Changes to a minibinder against a GIY-YIG domain protein

The binder covered a surface of a GIY-YIG domain-containing protein from Sphingomonadales, made up of part of a sheet and the helices and loops near the C-terminus. Aromatic and aliphatic side chains lay there among several charged ones.

Target sequence: MRGGWTYIMTNKPRGLLYVGVTNSLHVRVDQHRRGVGSDFCRQYNLHRLVLAERHDHIADAIAREKAIKAWKREWKIRLIEEMNPEWRDLFDFIV

Starting binder, 67 residues in three helices: QISPELAAAFERYFEMYDRAMKGGGNLNAAFNLINRIYDKYVKSGELTPEEFREAFRQAAEEWRRRR

Co-folded model of the target and the binder:
Amino acid sequence: MRGGWTYIMTNKPRGLLYVGVTNSLHVRVDQHRRGVGSDFCRQYNLHRLVLAERHDHIADAIAREKAIKAWKREWKIRLIEEMNPEWRDLFDFIV
Amino acid sequence: QISPELAAAFERYFEMYDRAMKGGGNLNAAFNLINRIYDKYVKSGELTPEEFREAFRQAAEEWRRRR
């Protein structure tokens, strides 16, 4: 079982939110930032990675992504602000 | 060239990050650490955001080369 990432992209603090899942976080977020990821991220310039969660199994990452997608917007914002109150872009720190 | 203190701080981040990627650590703790390092050097005015990102990028390349 390969691991996975659940992550959230935005365009600005408290902006539009895109919840995703991937097995290759740096590659996938780079695609979004280059406009060749999701149509939604391209259309709204969602270039900022504001939350990333690592799961040992991709199935757990998928389940988490589905759960977060179903949350109220306020709950997604609360999750982000608990660990990233400045809404800082984490992309440069993925090594 | 970055200060020995910043280099050591980046090393602590890389160790925490690597442990989390191998399934044994807390990724949120690593992100909290690097955010505190960022605040210490950038909010103080010691580095611009761009200088910090470049310093981090160079340190990350060095760390990957040693792995």

At the outset, the binder's first helix reached target Trp5, Arg54 and the terminal Phe93, Ile94 and Val95. Its second ran from target Trp5 past Met83 to Arg88, and its third met target Asp92, Phe93 and Val95. All structures and effects came from comparing computed models, and none was measured. Each step altered the best design so far, called the baseline.

The first step, Y13W/F14M, was predicted to bind far worse. Binder Tyr13 had hydrogen-bonded to the backbone of target Phe93, while binder Phe14 only grazed target Val95. The variant could not be placed reliably, so loss of the tyrosine's bond was only a possible cause.

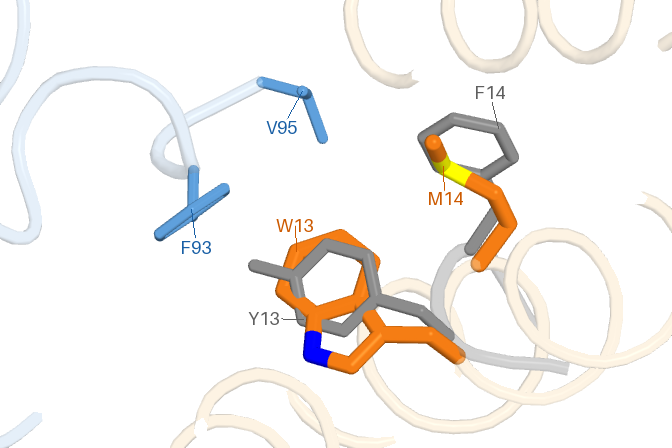
Y13W/F14M near target Phe93 and Val95, with old side chains gray, new ones orange and target residues blue. In every panel, a dashed line is a polar contact in that particular model; some don't hold up in repeat predictions, and the text doesn't count them.

L27W/K43I/R53S was expected to hurt. Binder Leu27 had rested on target Trp5, binder Lys43 had paired with target Glu86, and binder Arg53 had touched target Asp92. No dependable model emerged to show whether added bulk or lost charge mattered more.

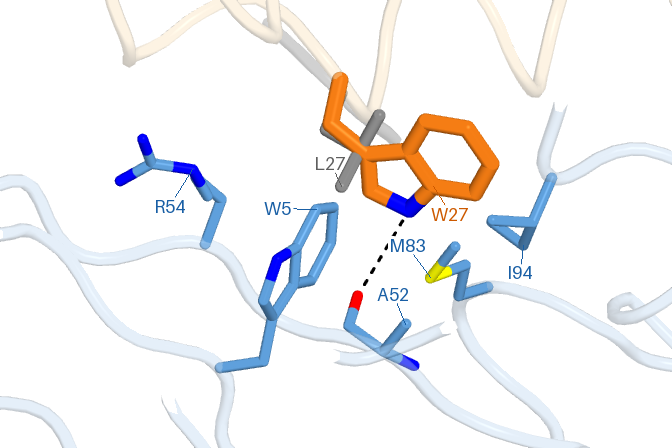
L27W beside target Trp5, Ala52 and Arg54.

M21E/G23N/L27I was predicted to be neutral and was not kept. Binder Glu21 exchanged the methionine's packing on target Trp5 and Arg54 for a backbone hydrogen bond to the latter. Binder Ile27 touched both, perhaps compensating, and binder Asn23 merely brushed target Asp56.

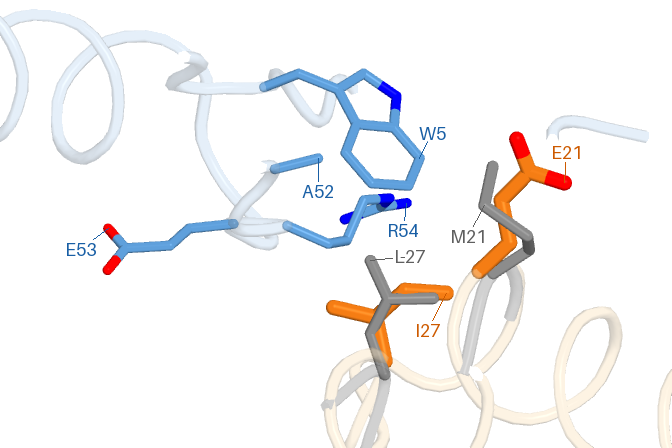
L27I and M21E near target Trp5 and Arg54.

For Y17H/L27I the predicted effect was negative. Binder His17 kept the tyrosine's contacts with target Ile94 and Val95, and binder Ile27 stayed on target Trp5. The smaller, more polar ring may have suited that aliphatic pair less well, although binder Met21 and Phe31 also lost some packing.

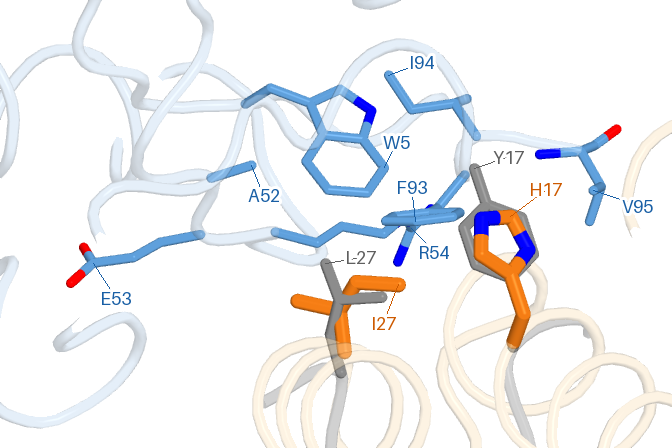
Y17H/L27I with target Trp5, Ile94 and Val95.

N28M/R53K was predicted to bind far better and became the baseline. Binder Asn28 had touched only target Met83, whereas methionine also reached target Leu51, Ala52 and Leu90, a nonpolar patch plausibly better served by a long, flexible side chain than by an amide. Binder Lys53 formed a salt bridge with target Asp92, which arginine had only leaned on, and binder Asn32 gained a hydrogen bond to the backbone of target Met83. Neither change was tested alone.

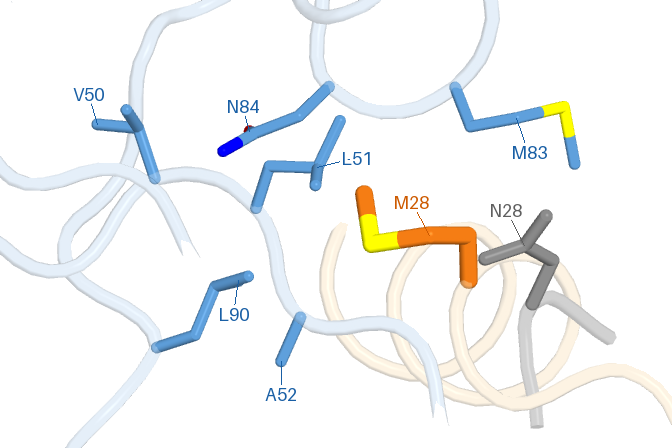
N28M among target Leu51, Ala52, Met83 and Leu90.

G23E/K43D was predicted to be strongly deleterious. Binder Asp43 lost the lysine's salt bridge to target Glu86, and binder Glu23 found no lasting partner where glycine had skimmed target Arg54 and Asp56. Replacing glycine may also have strained the binder's loop.

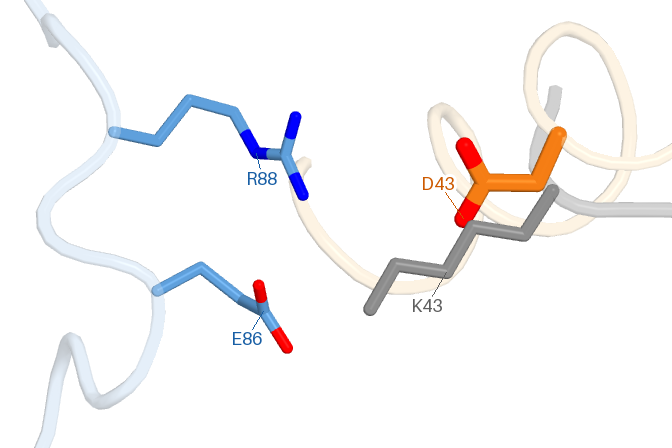
K43D near target Glu86 and Arg88.

Y17F/M21E/N35L was expected to help and was carried forward. Binder Leu35 gave up the asparagine's hydrogen bonds to target Asn84 and Arg88, and lay against target Arg88 and Phe93. Binder Phe17 lost the tyrosine's hydrogen bond but still covered target Ile94 and Val95, while binder Glu21 kept the methionine's contacts. Binder Tyr13, Phe31 and Tyr38 gained packing on the target's C-terminal residues. This broader nonpolar cover may have outweighed the lost polar bonds, including the salt bridge to target Glu86.

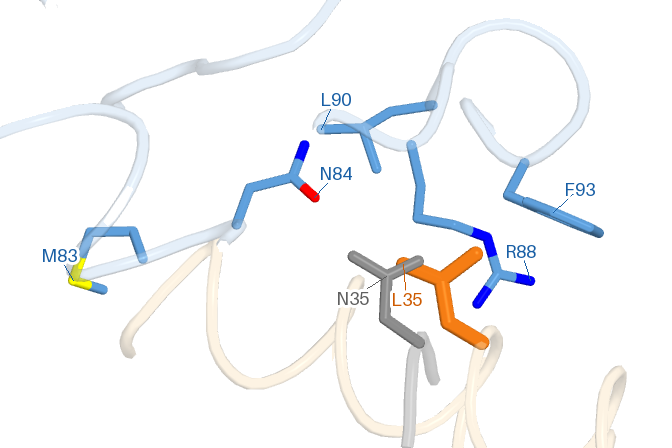
N35L beside target Asn84, Arg88 and Phe93.

L27Q/I34Q/Y38W had a strongly negative predicted effect. Binder Leu27 had covered target Trp5, Ala52 and Glu53, and binder Ile34 and Tyr38 had both met target Phe93. Amides and a larger ring probably fitted these mostly nonpolar sites poorly, but the modelled complex was too uncertain to tell.

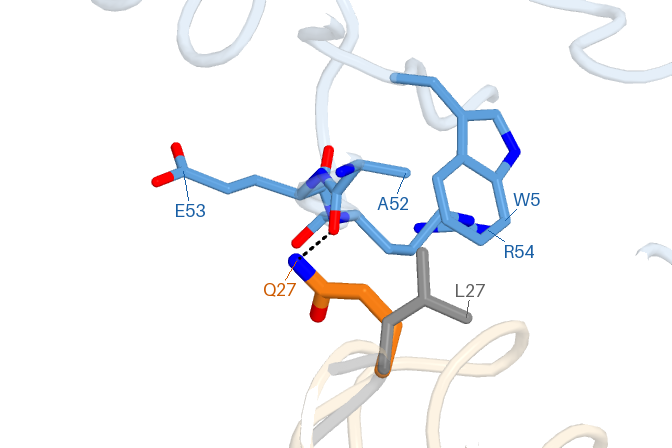
L27Q near target Trp5, Ala52 and Glu53.

With Y38L/D39H/F52I the design was predicted to bind worse. Binder Leu38 still reached target Phe93, but binder Ile52 and Phe31 did not. Binder His39 also forfeited the aspartate's salt bridge to target Arg88, so lost packing and lost charge pairing were both plausible causes.

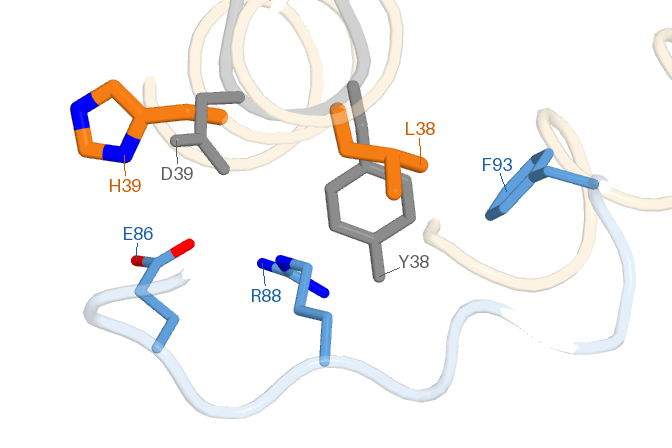
Y38L and D39H near target Arg88 and Phe93, with the old binder laid onto the new pose.

M28F/Y38V was predicted to be deleterious. Binder Phe28 met target Glu82 and Met83 but missed target Leu51 and Leu90, suggesting that a rigid ring could not follow the methionine's path. Binder Val38 retained contact with target Phe93, while binder Asn32 lost its hydrogen bond.

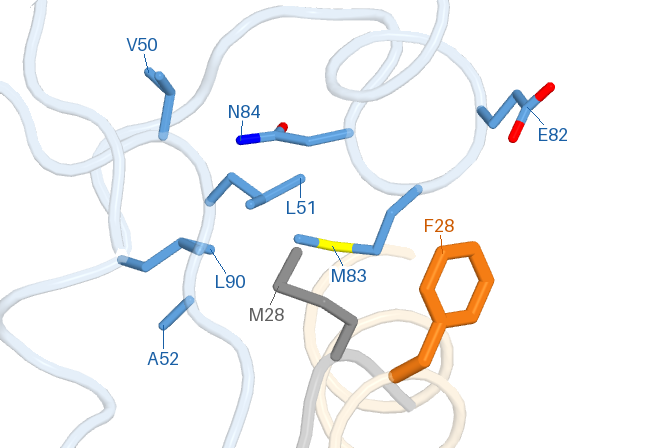
M28F among target Leu51, Glu82, Met83 and Leu90.

I34V/F52Y was expected to hurt greatly. Both binder positions touched target Phe93 before and after, so the contacts did not explain the loss.

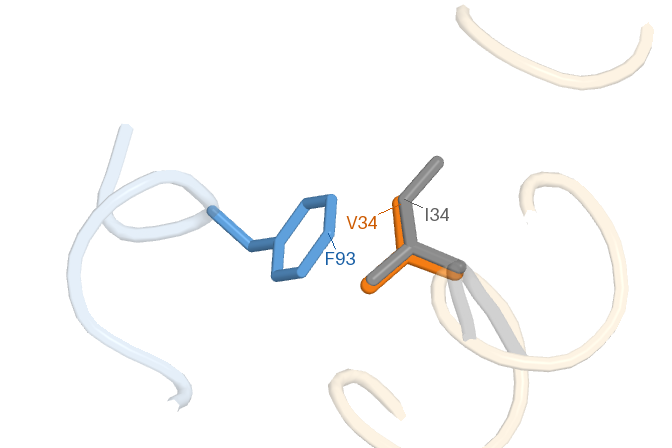
I34V beside target Phe93.

F17L/D39N was predicted to bind far worse. Binder Leu17 held target Val95 but no longer reached Ile94, and binder Asn39 made a hydrogen bond to target Arg88 in place of a salt bridge. The shorter reach, the missing charge or both could have been responsible.

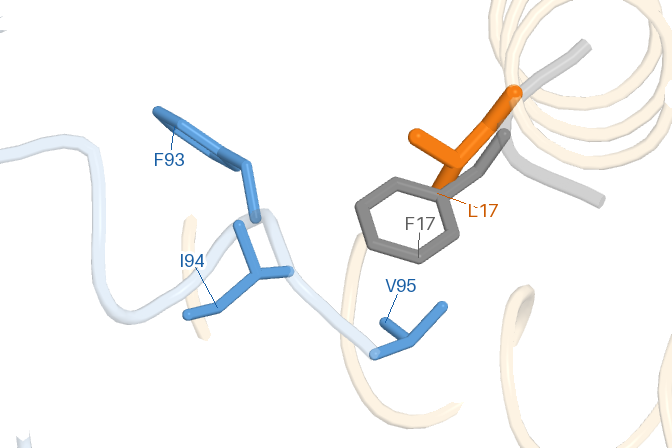
F17L near target Ile94 and Val95.

L27I/M28V left predicted binding about the same, and the baseline stood. Binder Ile27 remained on target Trp5, while binder Val28 kept only target Met83 of the methionine's partners. Binder Phe31 moved its contacts from target Phe93 and Ile94 to Ala52 and Met83, possibly making up for the shorter valine.

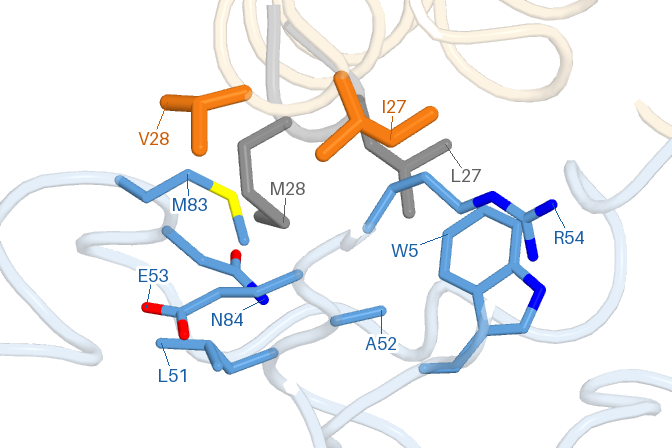
L27I/M28V with target Trp5, Ala52 and Met83.

The predicted effect of Y13F/I34Q was negative. Binder Phe13 lay against target Phe93 and Val95 but lacked the hydroxyl for the bond to the target backbone. Binder Gln34 still touched target Phe93, though with a polar side chain. Either difference might have been costly.

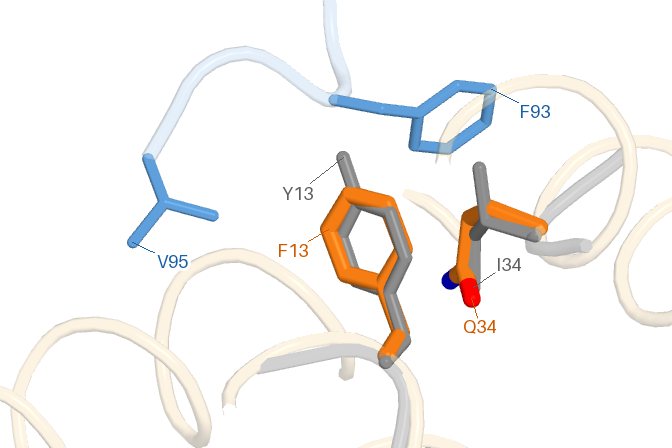
Y13F/I34Q beside target Phe93 and Val95.

F17Y/G23N/M28I was predicted to be highly deleterious. Binder Tyr17 lost target Ile94, binder Ile28 lost target Leu51 and Leu90, and binder Asn23 made no stable contact. Thinner packing may have contributed, but valine at binder position 28 had shed the same partners in a neutral step.

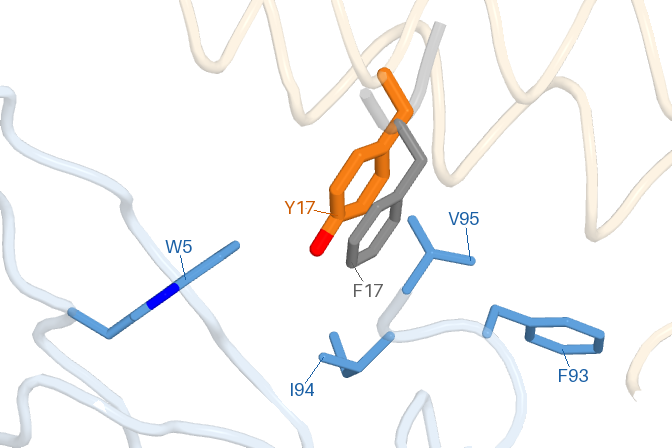
F17Y near target Trp5, Ile94 and Val95.

L27I/S44G was predicted to be beneficial and entered the baseline. Binder Ile27 kept target Trp5 and Ala52 while dropping Glu53, and binder position 44 had no steady partner before or after. The contacts offered no clear reason for the gain, and earlier steps containing L27I had brought none.

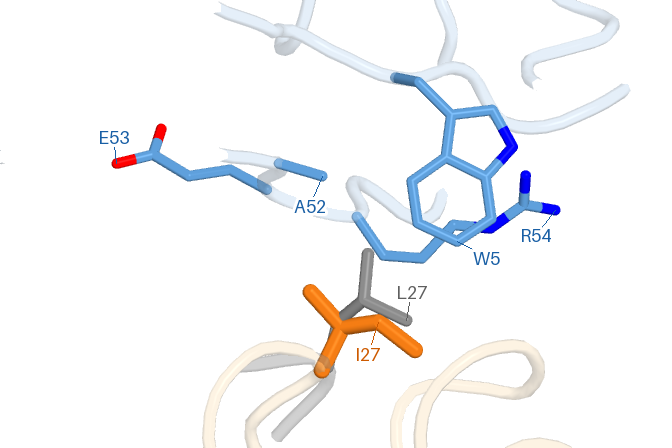
L27I beside target Trp5, Ala52 and Glu53.

F52S/R64T was expected to hurt. Binder Ser52 lost the ring's contact with target Phe93, as isoleucine had, and binder Lys53 lost packing on target Asp92. Binder position 64 hardly touched target Val95 either way, making the missing ring the likelier cause.

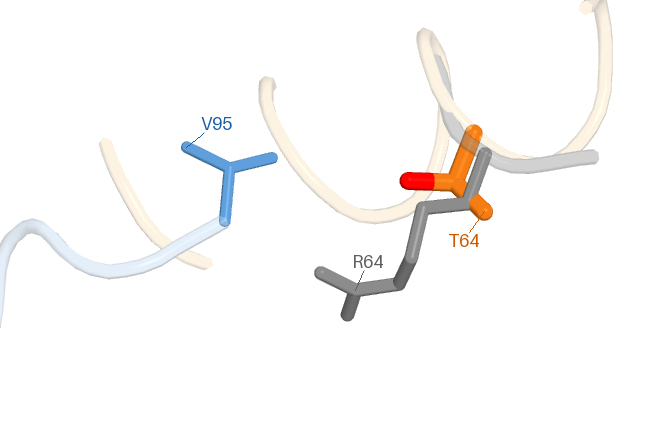
R64T near target Val95.

A20Y/G23H was predicted to be neutral and was not adopted. Despite their size, binder Tyr20 and His23 only grazed target Arg54 and Asp56, like their predecessors. A new backbone hydrogen bond from binder Gly24 to target Asp56 brought no evident net benefit.

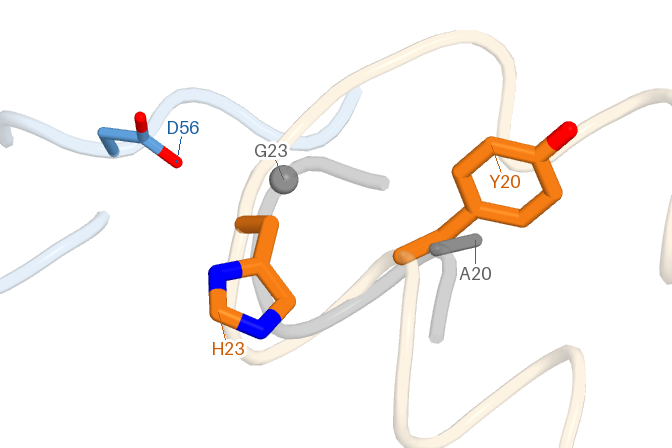
A20Y/G23H near target Asp56.

The best design carried Y17F/M21E/L27I/N28M/N35L/S44G/R53K. Its interface was modelled with confidence, and it was predicted to bind far better than the start.

Final sequence: QISPELAAAFERYFEMFDRAEKGGGNIMAAFNLILRIYDKYVKGGELTPEEFKEAFRQAAEEWRRRR

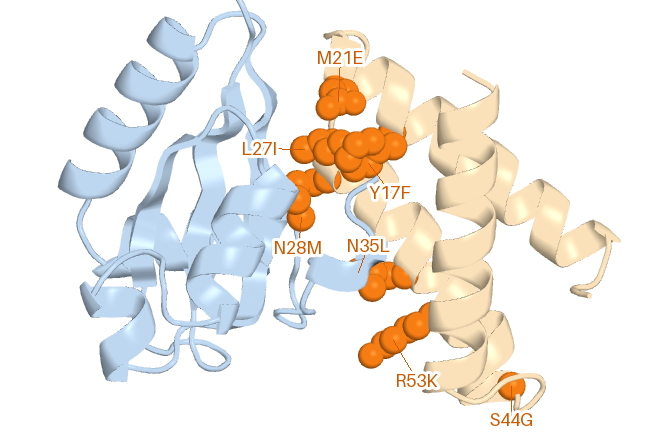
The final complex, with the target pale blue, the binder pale orange and side chains that differ from the start as orange spheres.

The predictions favored broad nonpolar cover of two target patches. Around target Phe93, Ile94 and Val95, this meant aromatic rings at binder positions 13, 17, 31, 38 and 52 and aliphatic chains at 34 and 35, supported by the unvaried binder Phe56 and Trp63. On the sheet side, it meant isoleucine or leucine at binder position 27 against target Trp5, and a flexible methionine at 28 spanning target Leu51, Ala52, Met83 and Leu90, although valine was tolerated in one combination.

The favored polar links joined binder Tyr13 and Asn32 to the target backbone, binder Asp39 to target Arg88, and binder Lys53 to target Asp92. Because changes always came in groups, the cautions remained inferences. The predictions disfavored glutamine on either patch, large rings at binder positions 27 and 28, loss of the charge at 39, smaller side chains at 17, and the replacements tried for binder Tyr13, Ile34 and Phe52.